# Fitting a helical minibinder to the sheet of ribosomal protein bS6

An exposed β-sheet poses an awkward chemical problem. Greasy and aromatic side chains lie right beside charged ones, so a binder has to cover the former without stranding the latter away from water. The site here was such a surface, on small ribosomal subunit protein bS6, a component of the bacterial ribosome.

The target sequence: MFDDIPCAIIPESFKSTIVFREDTSIAVKEKQTKAVTELLASRVEPVRNYELVIIFRPELTKEKVDAGVEHVTKTVKERGGNITSVEPWGKRKLAYPIKHQAEGIYNLIKFTAGSQVTKKLNADLRISEDVLRHLIVKIED

The starting design, a 92-residue minibinder: QDEYKYRIYSNAFYAADMGVKEVLGDEPVDEDELQEFRQIAFRLAMAMKKAAMKAKGVKDPAEILALMRELEEKIMEAVKERIKEEIRRRRQ

A model of the two together, with the target as the first chain:
């Protein structure tokens, strides 16, 4: 089957699409093959590129905005992800009012992580009173 | 400095929020499903904007913003159609 893997259960759709499908993992060698086999039998969360746009309330202090951004970056790093960039865009006019605000403080955070991280971030940011809006978008290669 | 960049993202948020709202109307949808629709809509809007900028080769901020205005209706219609299709797929 594969040079390094007895995990022959990888379907023929294994090629490029298997690398990107959560329900079919790539088989690897020996002991790691057994671990990959168990991943095939369980939920597999591949690491993906994400962009997170956060719009904070315009009246927040720099310290509160920085704390909000730090919460995100810490959550990503603690859960095995990596921060690619943090791009503060400053206070900007909104295309339409959000929660009666005409402005917001924009931050773009690019990172790599598994979907469990994005689920945690969505939950945290949804309940934050400091955040007018956020959205996490998976970036396809 | 990045005036056009935030406008692109802000407009994509508008397309996502308003497009999904227009398709759903008063239909009850749980919060998780609503957020999934909004994410789908935002992703499509951003993808269409990025593809258009690449196809036109525009790099000048003024030209980029003009292109975004030109595409606004087409993007909104595409978002609405995509969400209608998604709803049909889930509720068949």
């Amino acid at each position: 089957m594969f040079d390094d893997i007895p995990c022959a259960i990888i379907p023929e759709s294994f090629k490029s699409t298997i690398v990107f499908r959560e329900d079919t993992s790539i088989a690897v060698k020996e002991k790691q093959t057994k671990a990959v086999t168990e991943l095939l039998a369980s939920r597999v969360e591949p690491v993906r590129n994400y962009e997170l746009v956060i719009i904070f309330r315009p009246e927040l202090t720099k310290e509160k905005v920085d704390a909000g951004v730090e919460h995100v970056t810490k959550t990503v790093k603690e859960r095995g992800g990596n921060i690619t960039s943090v791009e503060p865009w400053g206070k900007r006019k909104l295309a339409y009012p959000i929660k009666h605000q005409a402005e917001g403080i924009y931050n773009l955070i690019k990172f790599t992580a598994g979907s469990q991280v994005t689920k945690k971030l969505n939950a945290d940011l949804r309940i934050s009173e400091d955040v007018l809006r956020h959205l996490i978008v998976k970036i396809e290669d | 400095q990045d005036e056009y960049k935030y406008r692109i993202y802000s407009n994509a948020f508008y397309a996502a929020d308003m497009g999904v709202k227009e398709v759903l109307g008063d239909e009850p949808v749980d919060e998780d499903e609503l957020q999934e629709f909004r994410q789908i809509a935002f992703r499509l809007a951003m993808a269409m904007k990025k593809a258009a900028m690449k196809a036109k080769g525009v790099k000048d901020p003024a030209e980029i913003l003009a292109l975004m205005r030109e595409l606004e209706e087409k993007i909104m219609e595409a978002v609405k159609e995509r969400i209608k299709e998604e709803i049909r797929r889930r509720r068949q």

Every structure and binding outcome below came from computation, not experiment.

In the starting model, the binder's first helix lay across the target's strands, reaching from W89 past V53 and L135 to Y96 in a loop. Its second helix met the target's R126, L135 and V137. A script chose the replacements, and each was made on, and compared with, the working design, meaning the best one up to that point.

## Trial 1: A16V

The A16V variant's predicted grip on the target was far tighter than the starting design's. Neither alanine nor valine at this first-helix position kept up a contact with the target, but the binder settled differently. Its K5 gained a salt bridge to the target's E51, while nearing the like-charged K110, and its Y9 reached the target's L135. Binder F42 and R43 let go of target L135 and V137, respectively.

The larger side chain may have adjusted how the helices sat together, though the contacts did not establish that. A16V was carried forward.

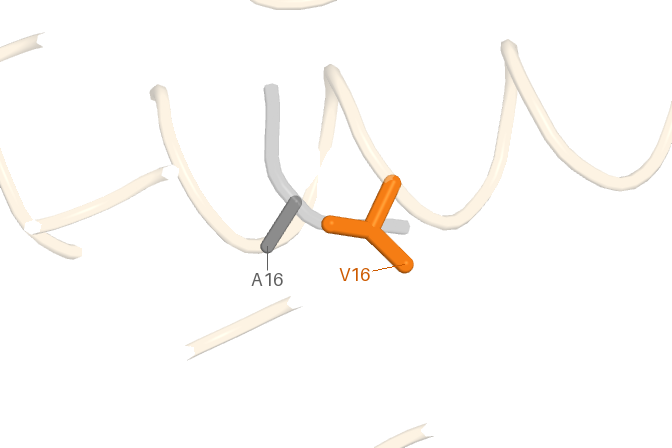
A16V, with no target residue near enough to draw; close-ups show the old side chain in gray, the new one in orange and any target residues in blue. The close-ups each come from a single predicted structure, whose polar contacts are dashed; the discussion ignores those that don't recur across predictions.

## Trial 2: F13N

With F13N swapped in, the design ended up a far weaker predicted binder. The phenylalanine, on the first helix, had nestled among the target's V53, I55, R133, H134 and L135. Asparagine only grazed target Y96 and R133, the binder moved, and its Y9 lost the target's L108. A small polar amide probably could not replace a broad ring on this largely hydrophobic patch, and F13 stayed.

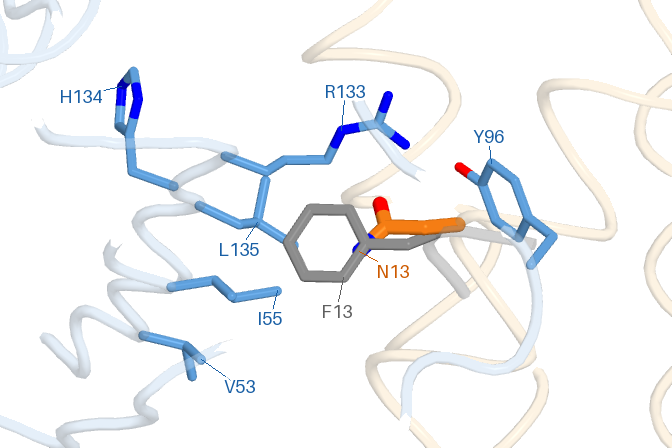
F13N among target residues V53, I55, Y96, R133, H134 and L135.

## Trial 3: D32A

D32A in the binder was predicted to be on par with the working design. Alanine removed a salt bridge between the second helix and the target's R126, and the binder repositioned. That pair apparently contributed little, as is common where water competes for both charges. With no gain to show, the replacement was not kept.

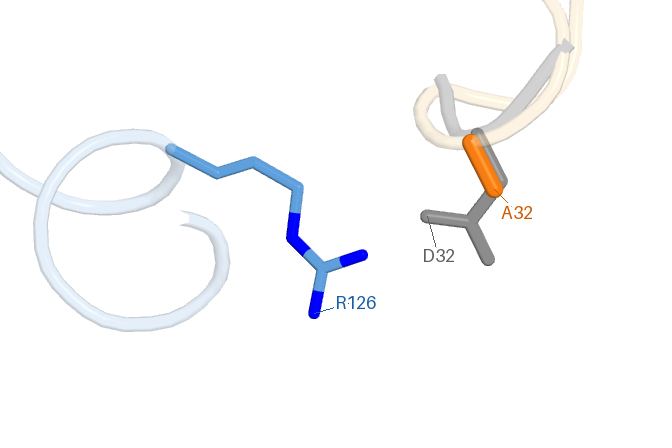
D32A beside the target's R126.

## Trial 4: D32N

The binder bearing D32N was modelled to engage the target about as tightly as the working design did. In a shifted pose, the neutral amide made a hydrogen bond to the target's R126 in place of the salt bridge. Together with the alanine result, this suggested that the position did not need a charge. D32 remained.

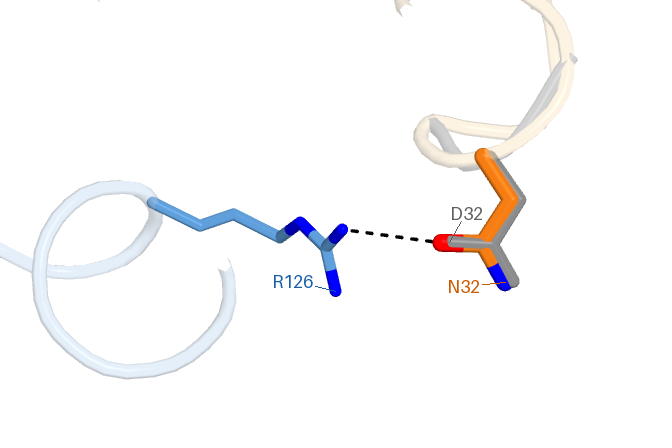
D32N and the target's R126, with the old binder laid onto the new pose.

## Trial 5: Y6F

Set against the working design, Y6F came out about equal in predicted binding. This first-helix tyrosine had rested against the target's W89, R92 and Y106 and hydrogen-bonded to the backbone of its K93. Phenylalanine lost that bond but kept the packing despite some movement of the binder, so the hydroxyl appeared dispensable. Y6 was retained.

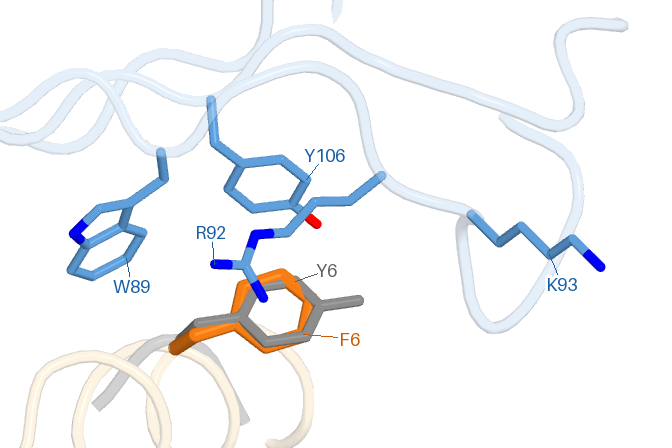
Y6F with target W89, R92, K93 and Y106, the old binder overlaid on the new pose.

## Trial 6: Y9V

The Y9V variant's computed hold on the target was far looser than before. From the first helix, tyrosine had hydrogen-bonded to the target's E51 while lying against its V53, W89, L108 and L135. Valine reached only V53, and as the binder shifted, its F13 lost that same target residue. Being hydrophobic was evidently not enough without the tyrosine's reach, and the replacement was dropped.

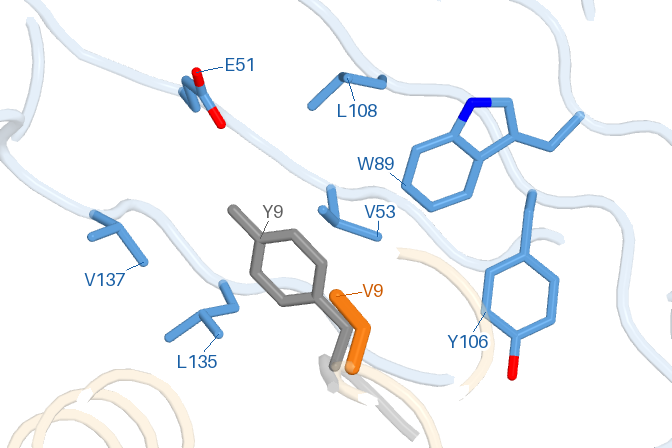
Y9V with target E51, V53, W89, Y106, L108, L135 and V137.

## Trial 7: E3P

Swapping in E3P left the binder with much the same predicted affinity. Glutamate had formed a salt bridge with the target's R92, whereas proline made no lasting contact in the altered pose. Proline is often tolerated in a helix's opening turn, which may explain why it did no evident harm at the start of the first helix. E3 stayed.

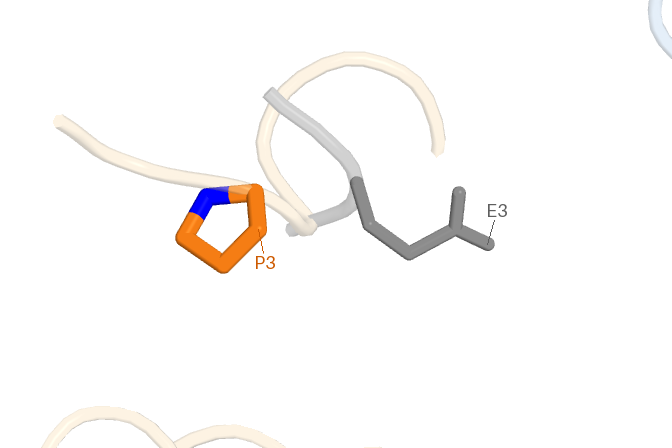
E3P, with the old binder superimposed on the new pose and no target residue close enough to show.

## Trial 8: S10N

S10N made for a better predicted binder than the working design. Serine at this first-helix position had only brushed the target's A95 and Y106. Asparagine sat against A95 and formed hydrogen bonds to the target's Y106 and K93 backbone. Elsewhere, binder D2 gained a hydrogen bond to target W89.

The longer amide, which can both donate and accept hydrogen bonds, probably spanned a gap that serine bridged poorly. S10N joined A16V in the working design.

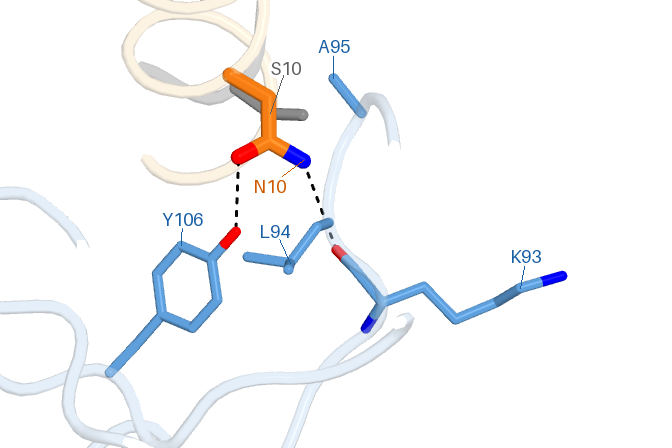
S10N beside target K93, L94, A95 and Y106.

## Trial 9: K49T

The binder carrying K49T was expected to hold the target about as firmly as the working design. Neither residue at this second-helix position made a persistent contact. The binder moved and its D2 lost the hydrogen bond to target W89, hinting that this bond mattered little. K49T was not adopted.

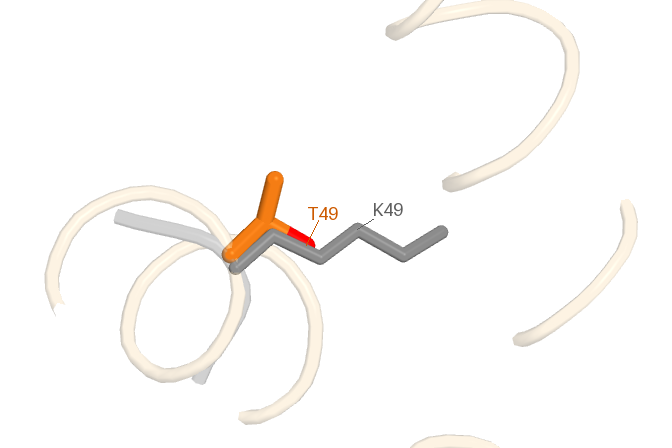
K49T, with the old binder laid onto the new pose and no target residue within drawing range.

## Trial 10: R43W

Compared with the working design, R43W was a predicted tie. Arginine on the second helix had hydrogen-bonded to the backbone of the target's K138, while tryptophan leaned on neighbouring I139. Either the exchange was even or neither contact counted for much, and R43 was kept.

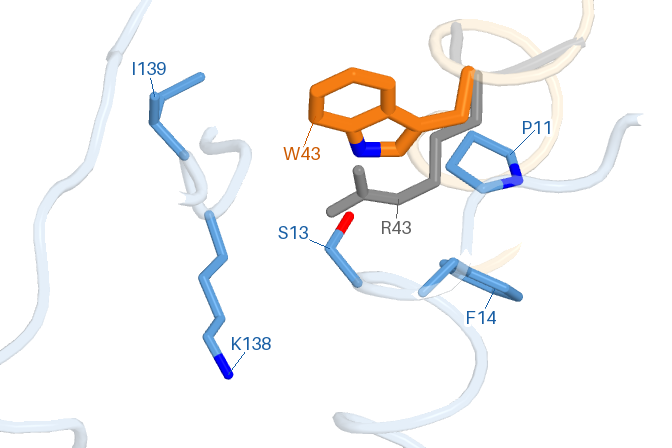
R43W with target P11, S13, F14, K138 and I139, the old binder overlaid on the new pose.

## Trial 11: I8L

The I8L variant's modelled grip was neither appreciably tighter nor looser than before. Although next to the binder's Y9 on the first helix, neither isomer engaged the target consistently. Moving a branch point gave the interface nothing new, and I8 remained.

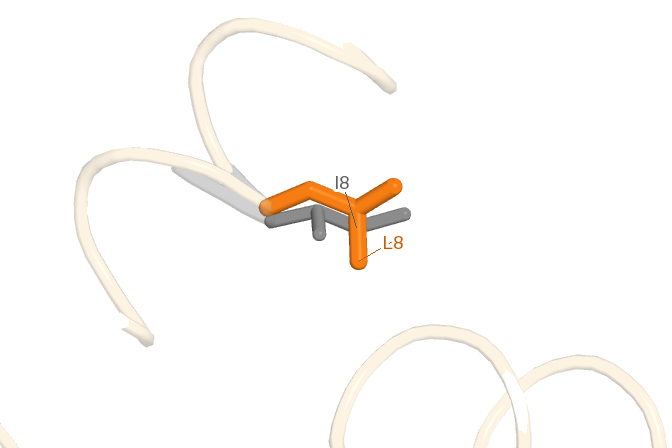
I8L, with the old binder superimposed on the new pose and no target residue near enough to appear.

## Trial 12: Q39N

With Q39N in place, the design was predicted to bind much like the working design. The shorter amide preserved the second helix's hydrogen bond to the backbone of target I136 and added contact with target V137. Either length seemed to serve, so Q39 stayed.

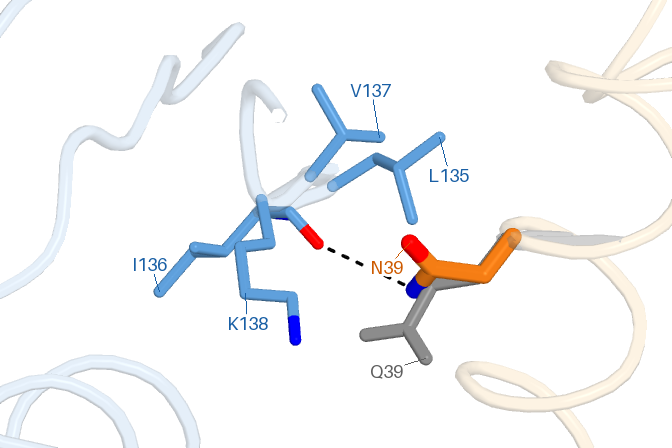
Q39N alongside target L135, I136, V137 and K138.

## Trial 13: D2A

D2A left the binder level with the working design in the predictions. Aspartate, at the tip of the first helix, had touched and hydrogen-bonded to the target's W89, but also sat near its negatively charged E87. Alanine kept the packing and shed both the bond and the repulsion. These effects may have cancelled, or both been small. D2 was retained.

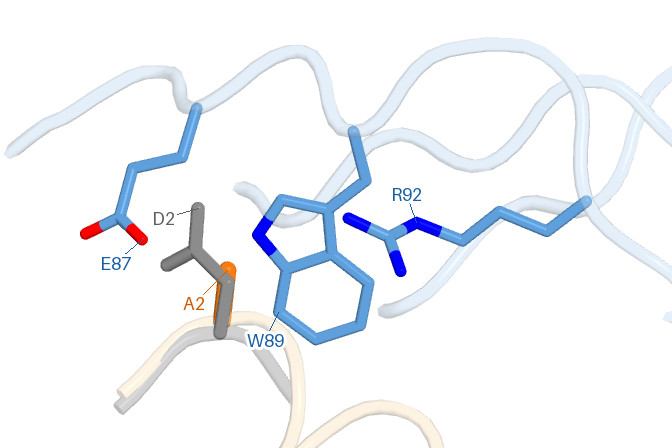
D2A near target E87, W89 and R92.

## Trial 14: A12L

The binder bearing A12L was computed to engage the target less tightly than the working design did. Leucine, like alanine, only skimmed the target's L135 from the first helix. Meanwhile, binder Y9 lost target W89 and L108, and binder Q35 lost its packing against target H134. The extra bulk probably disturbed the fit nearby, and A12L was discarded.

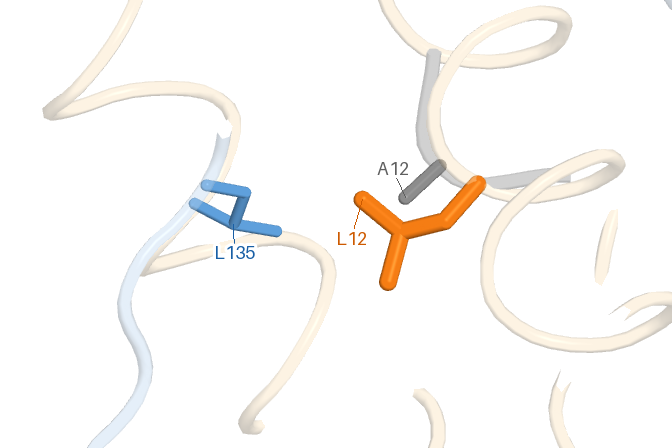
A12L next to the target's L135.

## Trial 15: Y9K

Relative to the working design, Y9K was far worse in predicted binding. Lysine made a salt bridge with the target's E51 and still touched its V53 and W89, but gave up the tyrosine's contacts with L108, L135 and V137. As the binder shifted, its K5 lost target E51 and W89, and its D2 lost the hydrogen bond to W89.

Valine and lysine had both left the target's leucines without this partner, suggesting that the ring's broad coverage mattered and that a charge pair could not stand in for it. Y9 stayed.

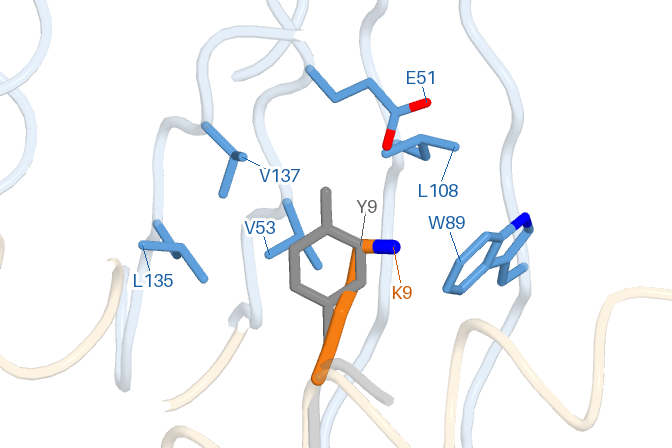
Y9K among target E51, V53, W89, L108, L135 and V137.

## Trial 16: D17E

The D17E variant's predicted hold was about the same as before. Glutamate on the first helix still lay against the target's Y96, but lost aspartate's hydrogen bond to it and the salt bridge to target R133. Binder Y9 also lost target V137, and binder F13 lost target V53 and I55. New contacts from binder K5 to target E51 and binder R38 to target R133 may have compensated, but the contacts did not readily explain the tie. D17 remained.

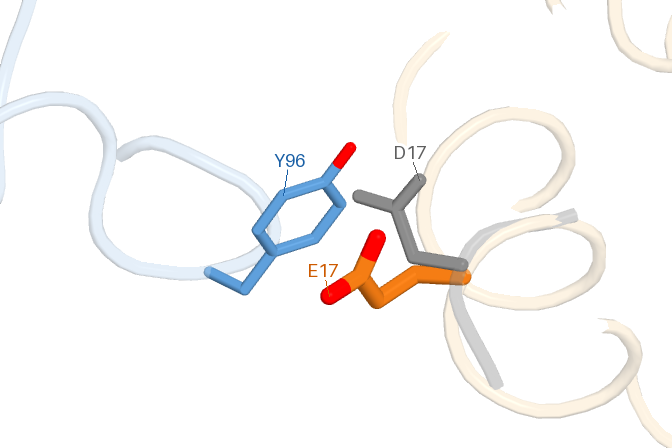
D17E and the target's Y96, with the old binder laid onto the new pose.

## Trial 17: R38H

Swapping in R38H produced a weaker predicted binder. Histidine kept this second-helix position's contact with target L135 and removed a positive charge from beside target R133, while binder Q39 gained target V137. On the first helix, however, F13 lost the target's H134, and Y14 and M18 both came away from the target's Y96. Those indirect losses may have outweighed any relief from repulsion, and R38 was kept.

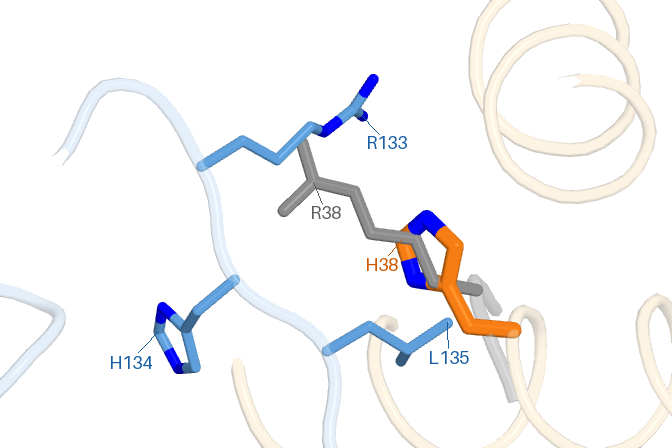
R38H with target R133, H134 and L135.

## The final design

The best design overall was A16V/S10N. It was predicted to bind far better than the start, with a confidently modelled interface.

Its sequence: QDEYKYRIYNNAFYAVDMGVKEVLGDEPVDEDELQEFRQIAFRLAMAMKKAAMKAKGVKDPAEILALMRELEEKIMEAVKERIKEEIRRRRQ

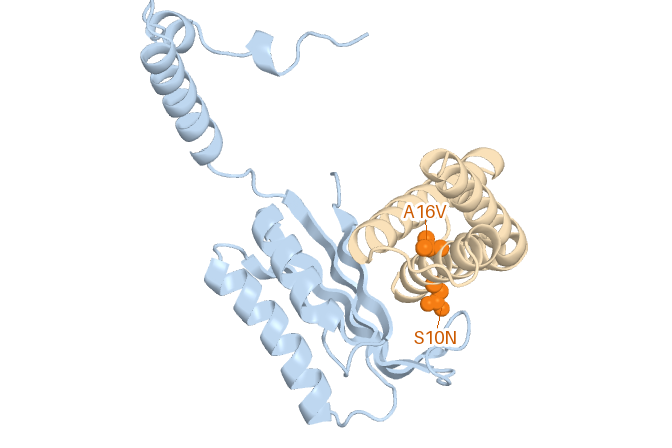
The whole final complex, with the target in pale blue, the binder in pale orange and the A16V/S10N side chains as orange spheres.

## What this target wants from a binder

The predictions favored aromatic side chains at binder positions 9 and 13. Y9 covered the target's V53, W89, L108 and L135 while bonding to its E51, and F13 covered the adjoining patch around target I55 and L135. Beside them, an asparagine at binder position 10 suited the target's K93 backbone and Y106. Valine was preferred to alanine at binder position 16, apparently for an indirect effect on the fit.

Other binder positions were more forgiving. Either ring tested served at 6, either amide at 39 and either acid at 17. The salt bridges at 3 and 32 could each be spared, and the replacements at 2, 8, 43 and 49 made little predicted difference.

The predictions argued against trading the binder's rings at 9 and 13 for small or charged side chains, enlarging its A12 to leucine, or replacing its R38 with histidine. Each of those also cost contacts elsewhere along the first helix, so the favored designs were ones that kept that helix well seated on the sheet.